Designing a nanobody against an mRNA interferase from Campylobacterota

A tryptophan on one of the target's strands was the most distinctive residue of this site on a Campylobacterota mRNA interferase. The site also held a histidine, several lysines and arginines, and a few acidic side chains. All structures and binding changes described here came from computation, and none was checked by experiment.

Target sequence: MHFNIYWANLSPVVGREQAGHRPVLVISNDIENQMDIVTVIPVTSRKTGRKVYPNEVLFTLNGKEAILLCHQVRTISKQRLDKKISLLDPKLQQKVIDVLCMRFM

Starting nanobody: QVQLQESGGGLVQPGGSLRLSCAASGSIASFDLVGWYRQDPGKGRELVALIIGRDGKIYAGSVKGRFTISRDNAKNTVYLEMSSLKPEDTAVYYCNAAEWTDSDLNENFWGQGTQVTVSS

Residues are numbered sequentially along each chain, with no antibody numbering scheme. Every change was made in the nanobody, and each design was compared with the parent sequence, meaning the best one up to that point.

1. Asparagine in place of Glu107, in CDR3, was predicted to diminish binding. The glutamate had formed a salt bridge with the target's Lys47, and without it the nanobody could not be placed reliably. A neutral amide cannot supply that charge pairing, which this parent may have depended on. The change was dropped.

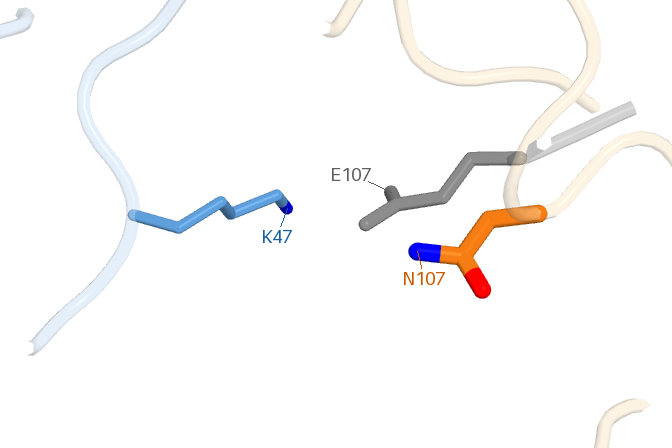
Asparagine in place of Glu107 near the target's Lys47, with the old side chain in gray, the new one in orange and target residues in blue. In every panel, a dashed line is a polar contact in that particular model; the text goes by what most predictions agree on, which may be fewer bonds.

2. Threonine in place of Ser30, in CDR1, was predicted to leave binding about the same. Neither residue made a lasting contact with the target, so the extra methyl group apparently had little to gain or disturb. The parent sequence stayed as it was.

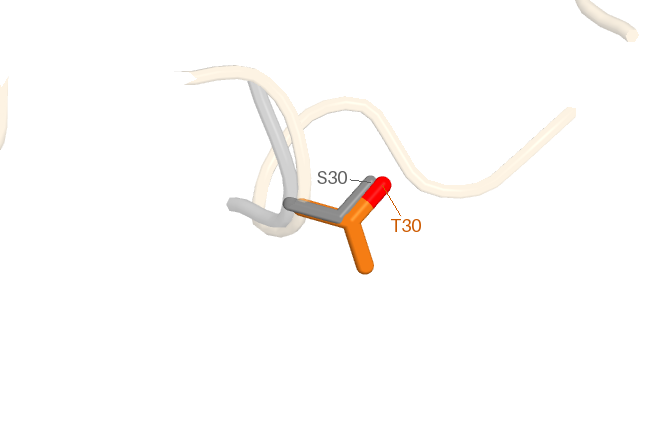
Threonine in place of Ser30, with no target residue near enough to be drawn.

3. With arginine in place of Leu50, in CDR2, the nanobody was predicted to bind much more tightly. Leucine had rested against the target's His21, whereas arginine hydrogen-bonded to it, suggesting that this ring favored a polar partner here. Other contacts shifted too: the nanobody's Asp32 settled against the target's Trp7, and its Ile58 against His21. Its Glu99 switched salt bridges from the target's Lys64 to Lys47, while Glu107 lost its bridge to Lys47. This became the parent sequence.

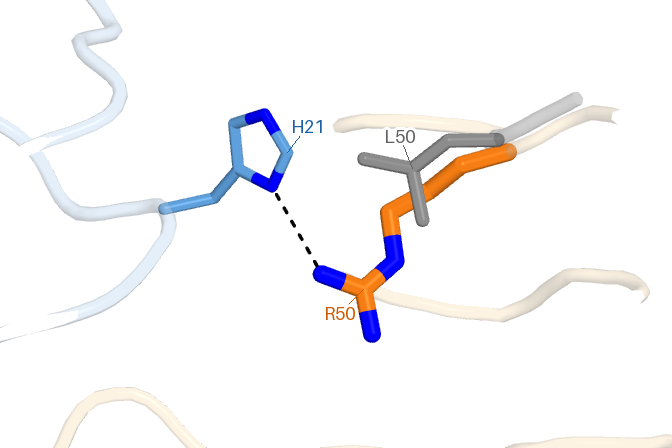
Arginine in place of Leu50, beside the target's His21.

4. Asparagine in place of Glu107, tried on the new parent, was predicted to boost binding. The glutamate no longer had a steady partner, and the asparagine only grazed the target's Arg22, which explains little by itself. With the nanobody's Glu99 now pairing with the target's Lys47, the charge at 107 had probably become dispensable. The same change can thus have opposite effects in different backgrounds. Asn107 was carried forward.

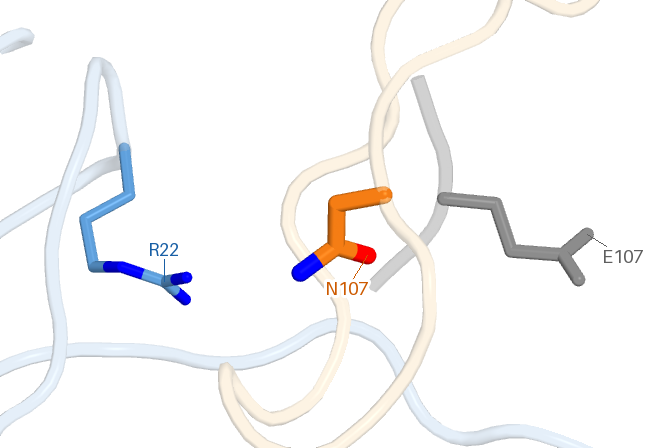
Asparagine in place of Glu107, near the target's Arg22.

5. Lysine in place of Arg54 (CDR2), together with alanine in place of Thr101 (CDR3), was predicted to be advantageous. Neither residue at 54 engaged the target steadily. Alanine kept threonine's backbone hydrogen bond to the target's Arg22 and its contact with Lys47, and added a backbone bond to Ser45. The nanobody's Asp102 also gained a hydrogen bond to the target's Thr44. A smaller side chain may have let the loop sit closer, though neither change was tested alone. Both entered the parent sequence.

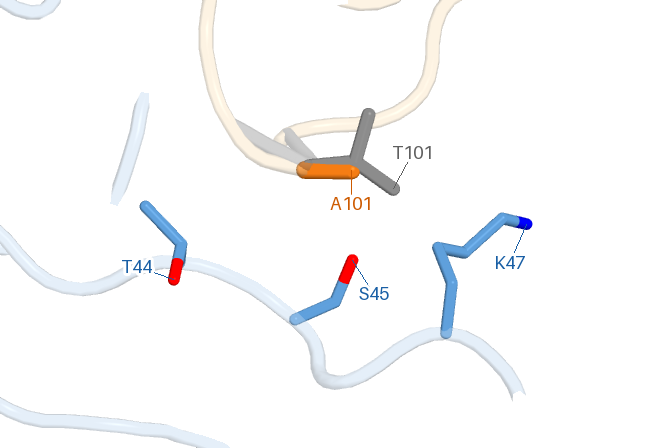
Alanine in place of Thr101, with the target's Thr44, Ser45 and Lys47.

6. Valine in place of Gly56 (CDR2) and lysine in place of Trp100 (CDR3) were together predicted to destabilize the complex severely. The glycine had only brushed the target's Lys83. The tryptophan had nestled among the target's Trp7, Arg22, Pro23, Val43, Thr44, Ser45 and Ala66, with backbone hydrogen bonds to Arg22 and Ser45. No dependable pose emerged for the variant. Trading a broad ring for a thin, charged chain was the likelier cause, but valine may have contributed. Neither was kept.

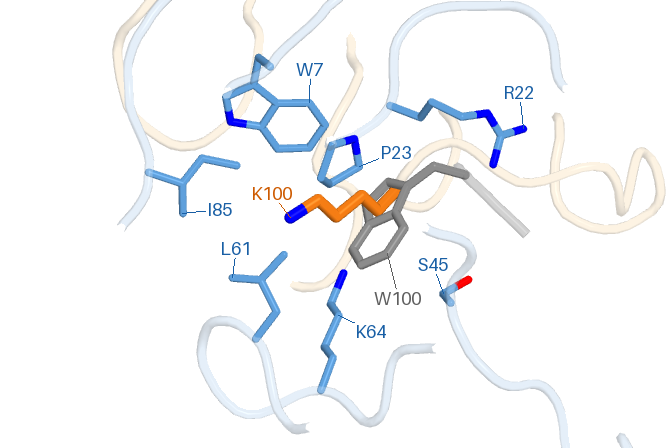
Lysine in place of Trp100, laid onto the parent's pose, with target residues including Trp7, Arg22, Pro23 and Ser45.

7. Pairing threonine in place of Ser30 with alanine in place of Gly53 (CDR2) was predicted to diminish binding sharply. Residue 30 by now made a backbone hydrogen bond to the target's Lys64, which threonine preserved. Alanine pressed against the target's Trp7, where glycine had made only glancing contact. The added methyl may have crowded that ring or strained the loop, but threonine had been harmless only in an earlier parent, so the blame remained uncertain. The pair was discarded.

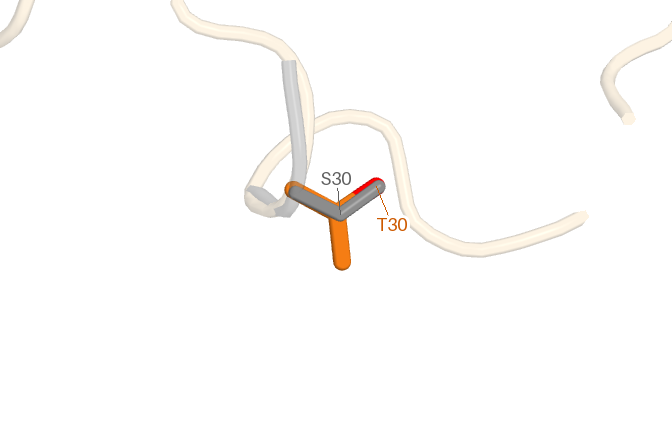
Threonine in place of Ser30, shown without target residues because none lay close enough.

8. Aspartate in place of Ser30 was predicted to make the nanobody bind more weakly. The backbone hydrogen bond to the target's Lys64 survived, and the new carboxylate gained no salt bridge. The contacts did not explain the loss, and serine stayed.

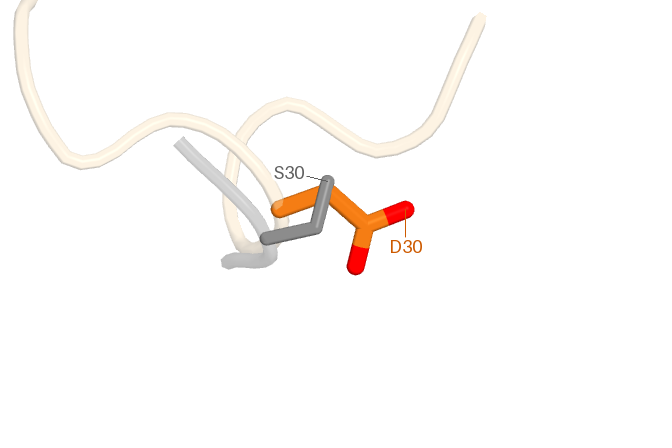
Aspartate in place of Ser30, with no target residue within drawing range.

9. Valine in place of Leu33 (CDR1), combined with threonine in place of Ser103 (CDR3), was predicted to be highly damaging. Leucine had leaned on the target's His21. Serine had fitted against the target's Gln18, hydrogen-bonding to it, to Arg22 and to the backbone of Ala19. The variant's placement was uncertain. Valine might have fallen short of the histidine, or threonine's methyl might have upset a snug polar network. Both were rejected.

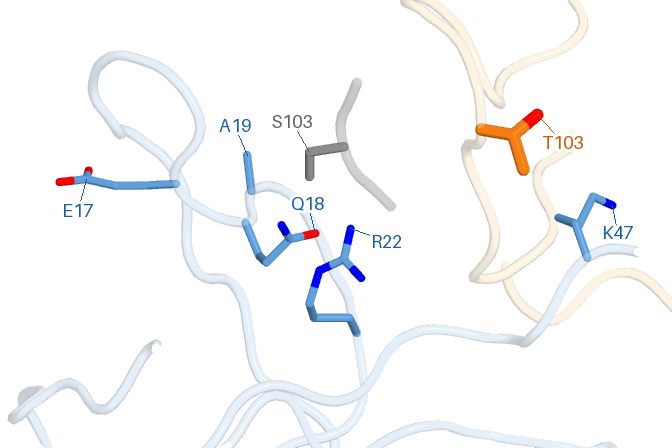
Threonine in place of Ser103, laid onto the parent's pose, with target residues including Gln18, Ala19 and Arg22.

10. A design with glutamine in place of Glu99 and leucine in place of Asp102, both in CDR3, was predicted to bind far more weakly. The glutamate had formed a salt bridge with the target's Lys47. The aspartate had bridged to the target's own Arg50 and hydrogen-bonded to its Thr44. No trustworthy pose was found, plausibly because the loop had lost negative charges facing a basic surface, although their separate costs were unknown. The parent sequence was retained.

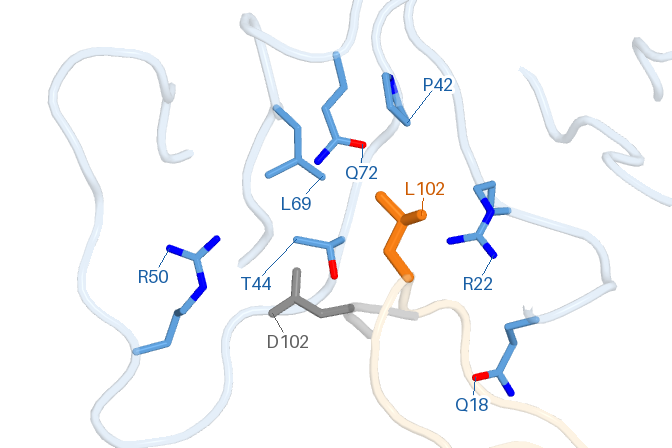
Leucine in place of Asp102, with target residues including Thr44, Arg50 and Leu69.

11. Leucine in place of the nanobody's Arg50, a return to the starting residue, was predicted to destabilize the complex. The hydrogen bond to the target's His21 gave way to simple packing. The nanobody's Ile58 gained contact with the target's Asp82, but Ile52 lost His21 and Asp102 lost its hydrogen bond to Thr44. This supported the idea that arginine helped both directly and by positioning other residues, and it was kept.

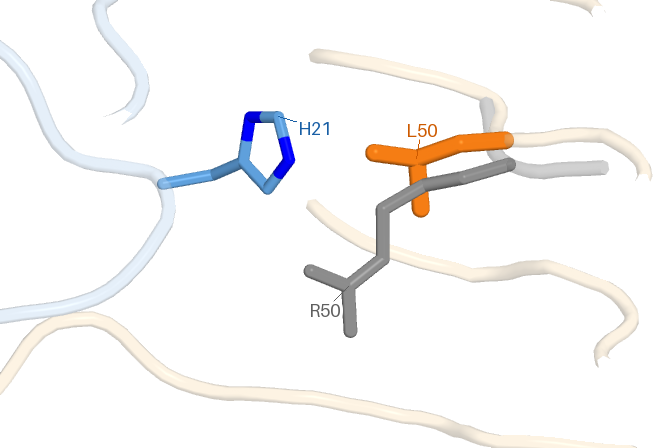
Leucine in place of the nanobody's Arg50, beside the target's His21.

12. Serine in place of Asp32, in CDR1, was predicted to diminish binding greatly. Aspartate had lain against the target's Trp7 while forming a salt bridge with Lys64, and the variant had no well-defined binding position. Being shorter and uncharged, serine presumably could not fill both roles. Asp32 remained.

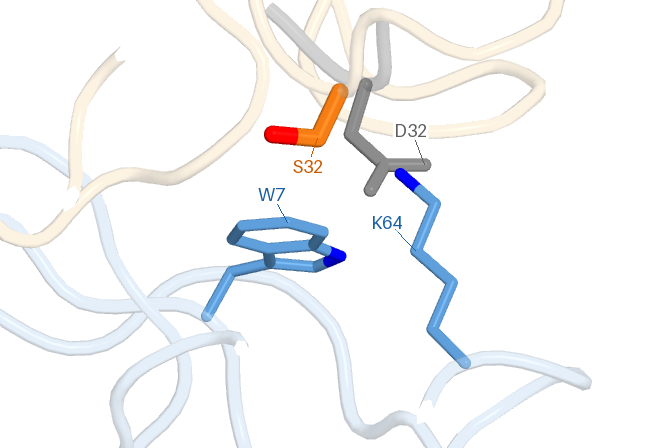
Serine in place of Asp32, laid onto the parent's pose, with the target's Trp7 and Lys64.

13. Alanine in place of Gly56 plus glutamate in place of Asp102 was predicted to be very damaging. Alanine made fuller contact with the target's Lys83, and the nanobody's Leu105 gained a backbone hydrogen bond to Lys47. Glutamate still bridged to the target's Arg50 and touched Thr44, but lost the hydrogen bond to that threonine, while the nanobody's Ser103 lost a bond to Gln18. The longer acid may have displaced the loop, or position 56 may have needed glycine's flexibility. Neither change was adopted.

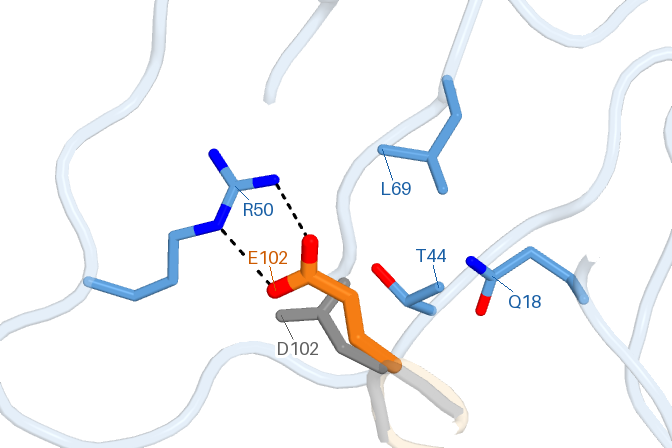
Glutamate in place of Asp102, with the target's Gln18, Thr44, Arg50 and Leu69.

14. Tyrosine in place of Asp55, in CDR2, was predicted to diminish binding. Aspartate had formed a salt bridge with the target's Lys83, whereas tyrosine found no steady partner. The ring seemingly offered nothing to make up for the lost charge pair, so aspartate stayed.

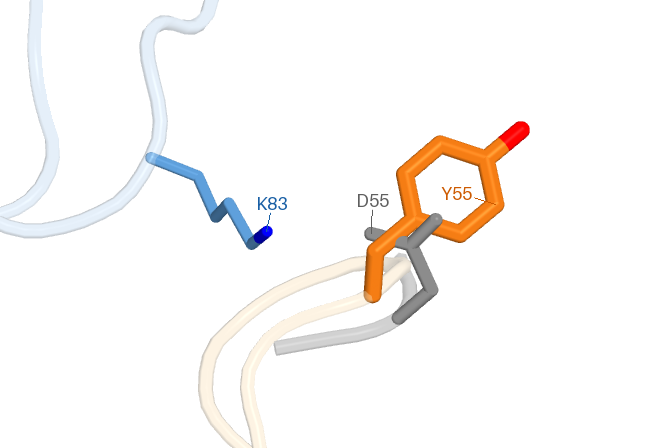
Tyrosine in place of Asp55, near the target's Lys83.

15. On its own, serine in place of Asp102 was predicted to destabilize the complex strongly. The model could not settle on a pose without the carboxylate that had engaged the target's Thr44 and Arg50. This isolated the position's importance and suggested that a small polar group was insufficient without the charge. The change was discarded.

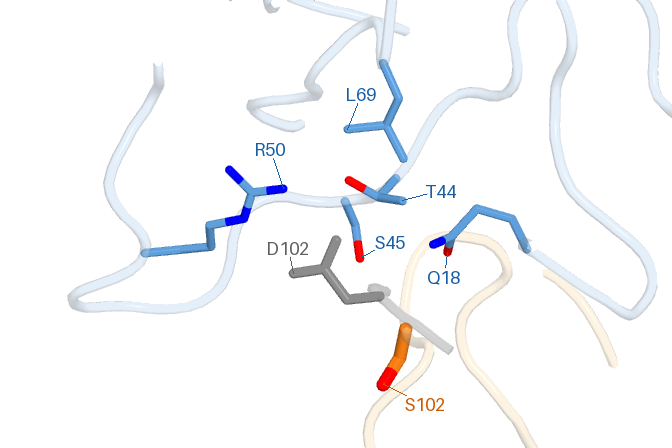
Serine in place of Asp102, laid onto the parent's pose, with target residues including Thr44, Ser45 and Arg50.

16. With tryptophan in place of Ile58, in CDR2, the nanobody was predicted to bind much more weakly. Isoleucine had lightly touched the target's His21 and Asp82. Tryptophan held no steady target contact, although the nanobody's Arg50 now also lay against His21. Such small differences hardly explained so large a loss, though the bulky ring may have disturbed its neighbors. Isoleucine was kept.

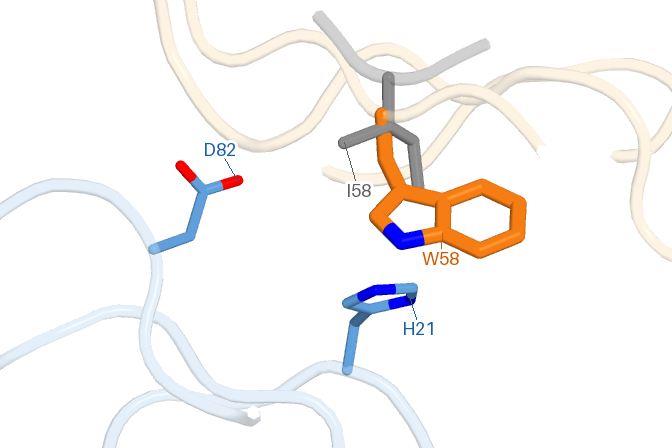
Tryptophan in place of Ile58, near the target's His21 and Asp82.

17. Glutamine in place of Ser30 along with phenylalanine in place of Trp100 was predicted to be severely damaging. The parent's backbone bond from residue 30 to the target's Lys64, and its tryptophan's broad contact from Trp7 to Ala66, gave way to an unreliable pose. Phenylalanine may have been too small for the space, but glutamine could have shared the blame, since aspartate at 30 had been costly alone. Both were dropped.

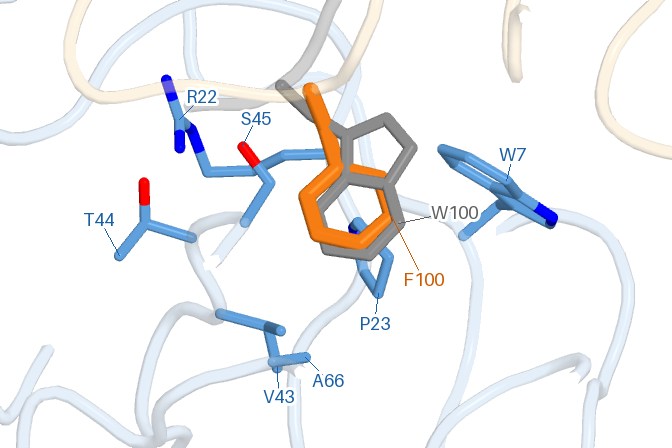
Phenylalanine in place of Trp100, with target residues including Trp7, Arg22, Pro23, Val43 and Ala66.

18. Arginine in place of Ile52, in CDR2, was predicted to diminish binding drastically. Isoleucine had sat against the target's Trp7 and His21, and no credible pose was obtained after its replacement. A long, charged side chain probably fitted poorly against those rings, especially with the nanobody's Arg50 nearby. The parent sequence stood.

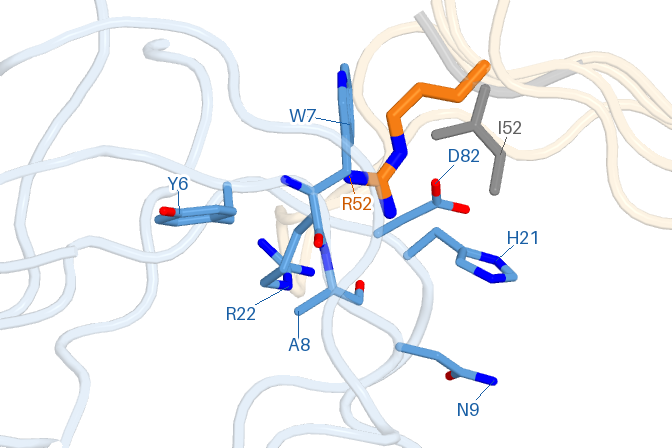
Arginine in place of Ile52, laid onto the parent's pose, with target residues including Trp7, His21 and Asp82.

The best sequence overall came from design 5 and carried Arg50, Lys54, Ala101 and Asn107. It had a confidently modelled interface and was predicted to bind much more tightly than the starting nanobody.

Final nanobody: QVQLQESGGGLVQPGGSLRLSCAASGSIASFDLVGWYRQDPGKGRELVARIIGKDGKIYAGSVKGRFTISRDNAKNTVYLEMSSLKPEDTAVYYCNAAEWADSDLNNNFWGQGTQVTVSS

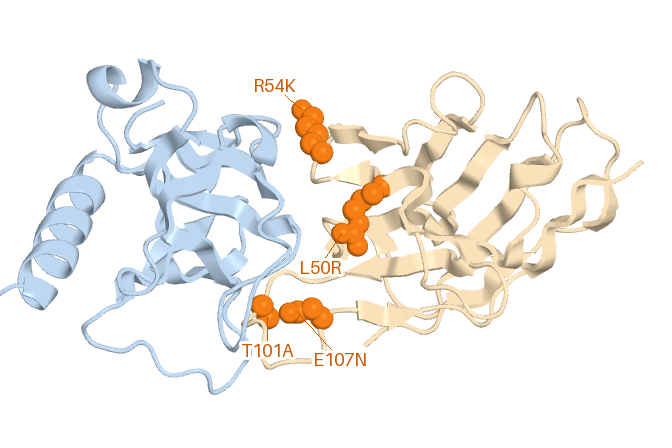
The whole final complex, with the target in pale blue, the nanobody in pale orange and the side chains that differ from the start as orange spheres.

For this target, the predictions favored a CDR3 built around Trp100, lying among the target's Trp7, Arg22, Pro23 and Val43 to Ser45, although tryptophan was only ever replaced alongside another change. They also favored small neighbors: Ala101, with backbone bonds to the target's Arg22 and Ser45, and Ser103, bonded to Gln18, Ala19 and Arg22. Both were likewise assessed only in paired changes.

Acidic side chains on the nanobody were favored where they met a basic partner on the target: Asp32 with Lys64, Asp102 with Arg50 and Asp55 with Lys83, each supported by a single change. Glu99 with Lys47 was tested only in a pair, and Asp104 with Arg16 was never tested. Around the target's Trp7 and His21, the preferred arrangement was aliphatic packing from Leu33 and Ile52, with a hydrogen bond from the nanobody's Arg50.

The predictions argued against removing paired charges, adding an acid at 30 or keeping an unpaired one at 107, and placing arginine at 52 or tryptophan at 58. Enlarging Gly53 or Gly56 also looked risky, though neither was changed alone.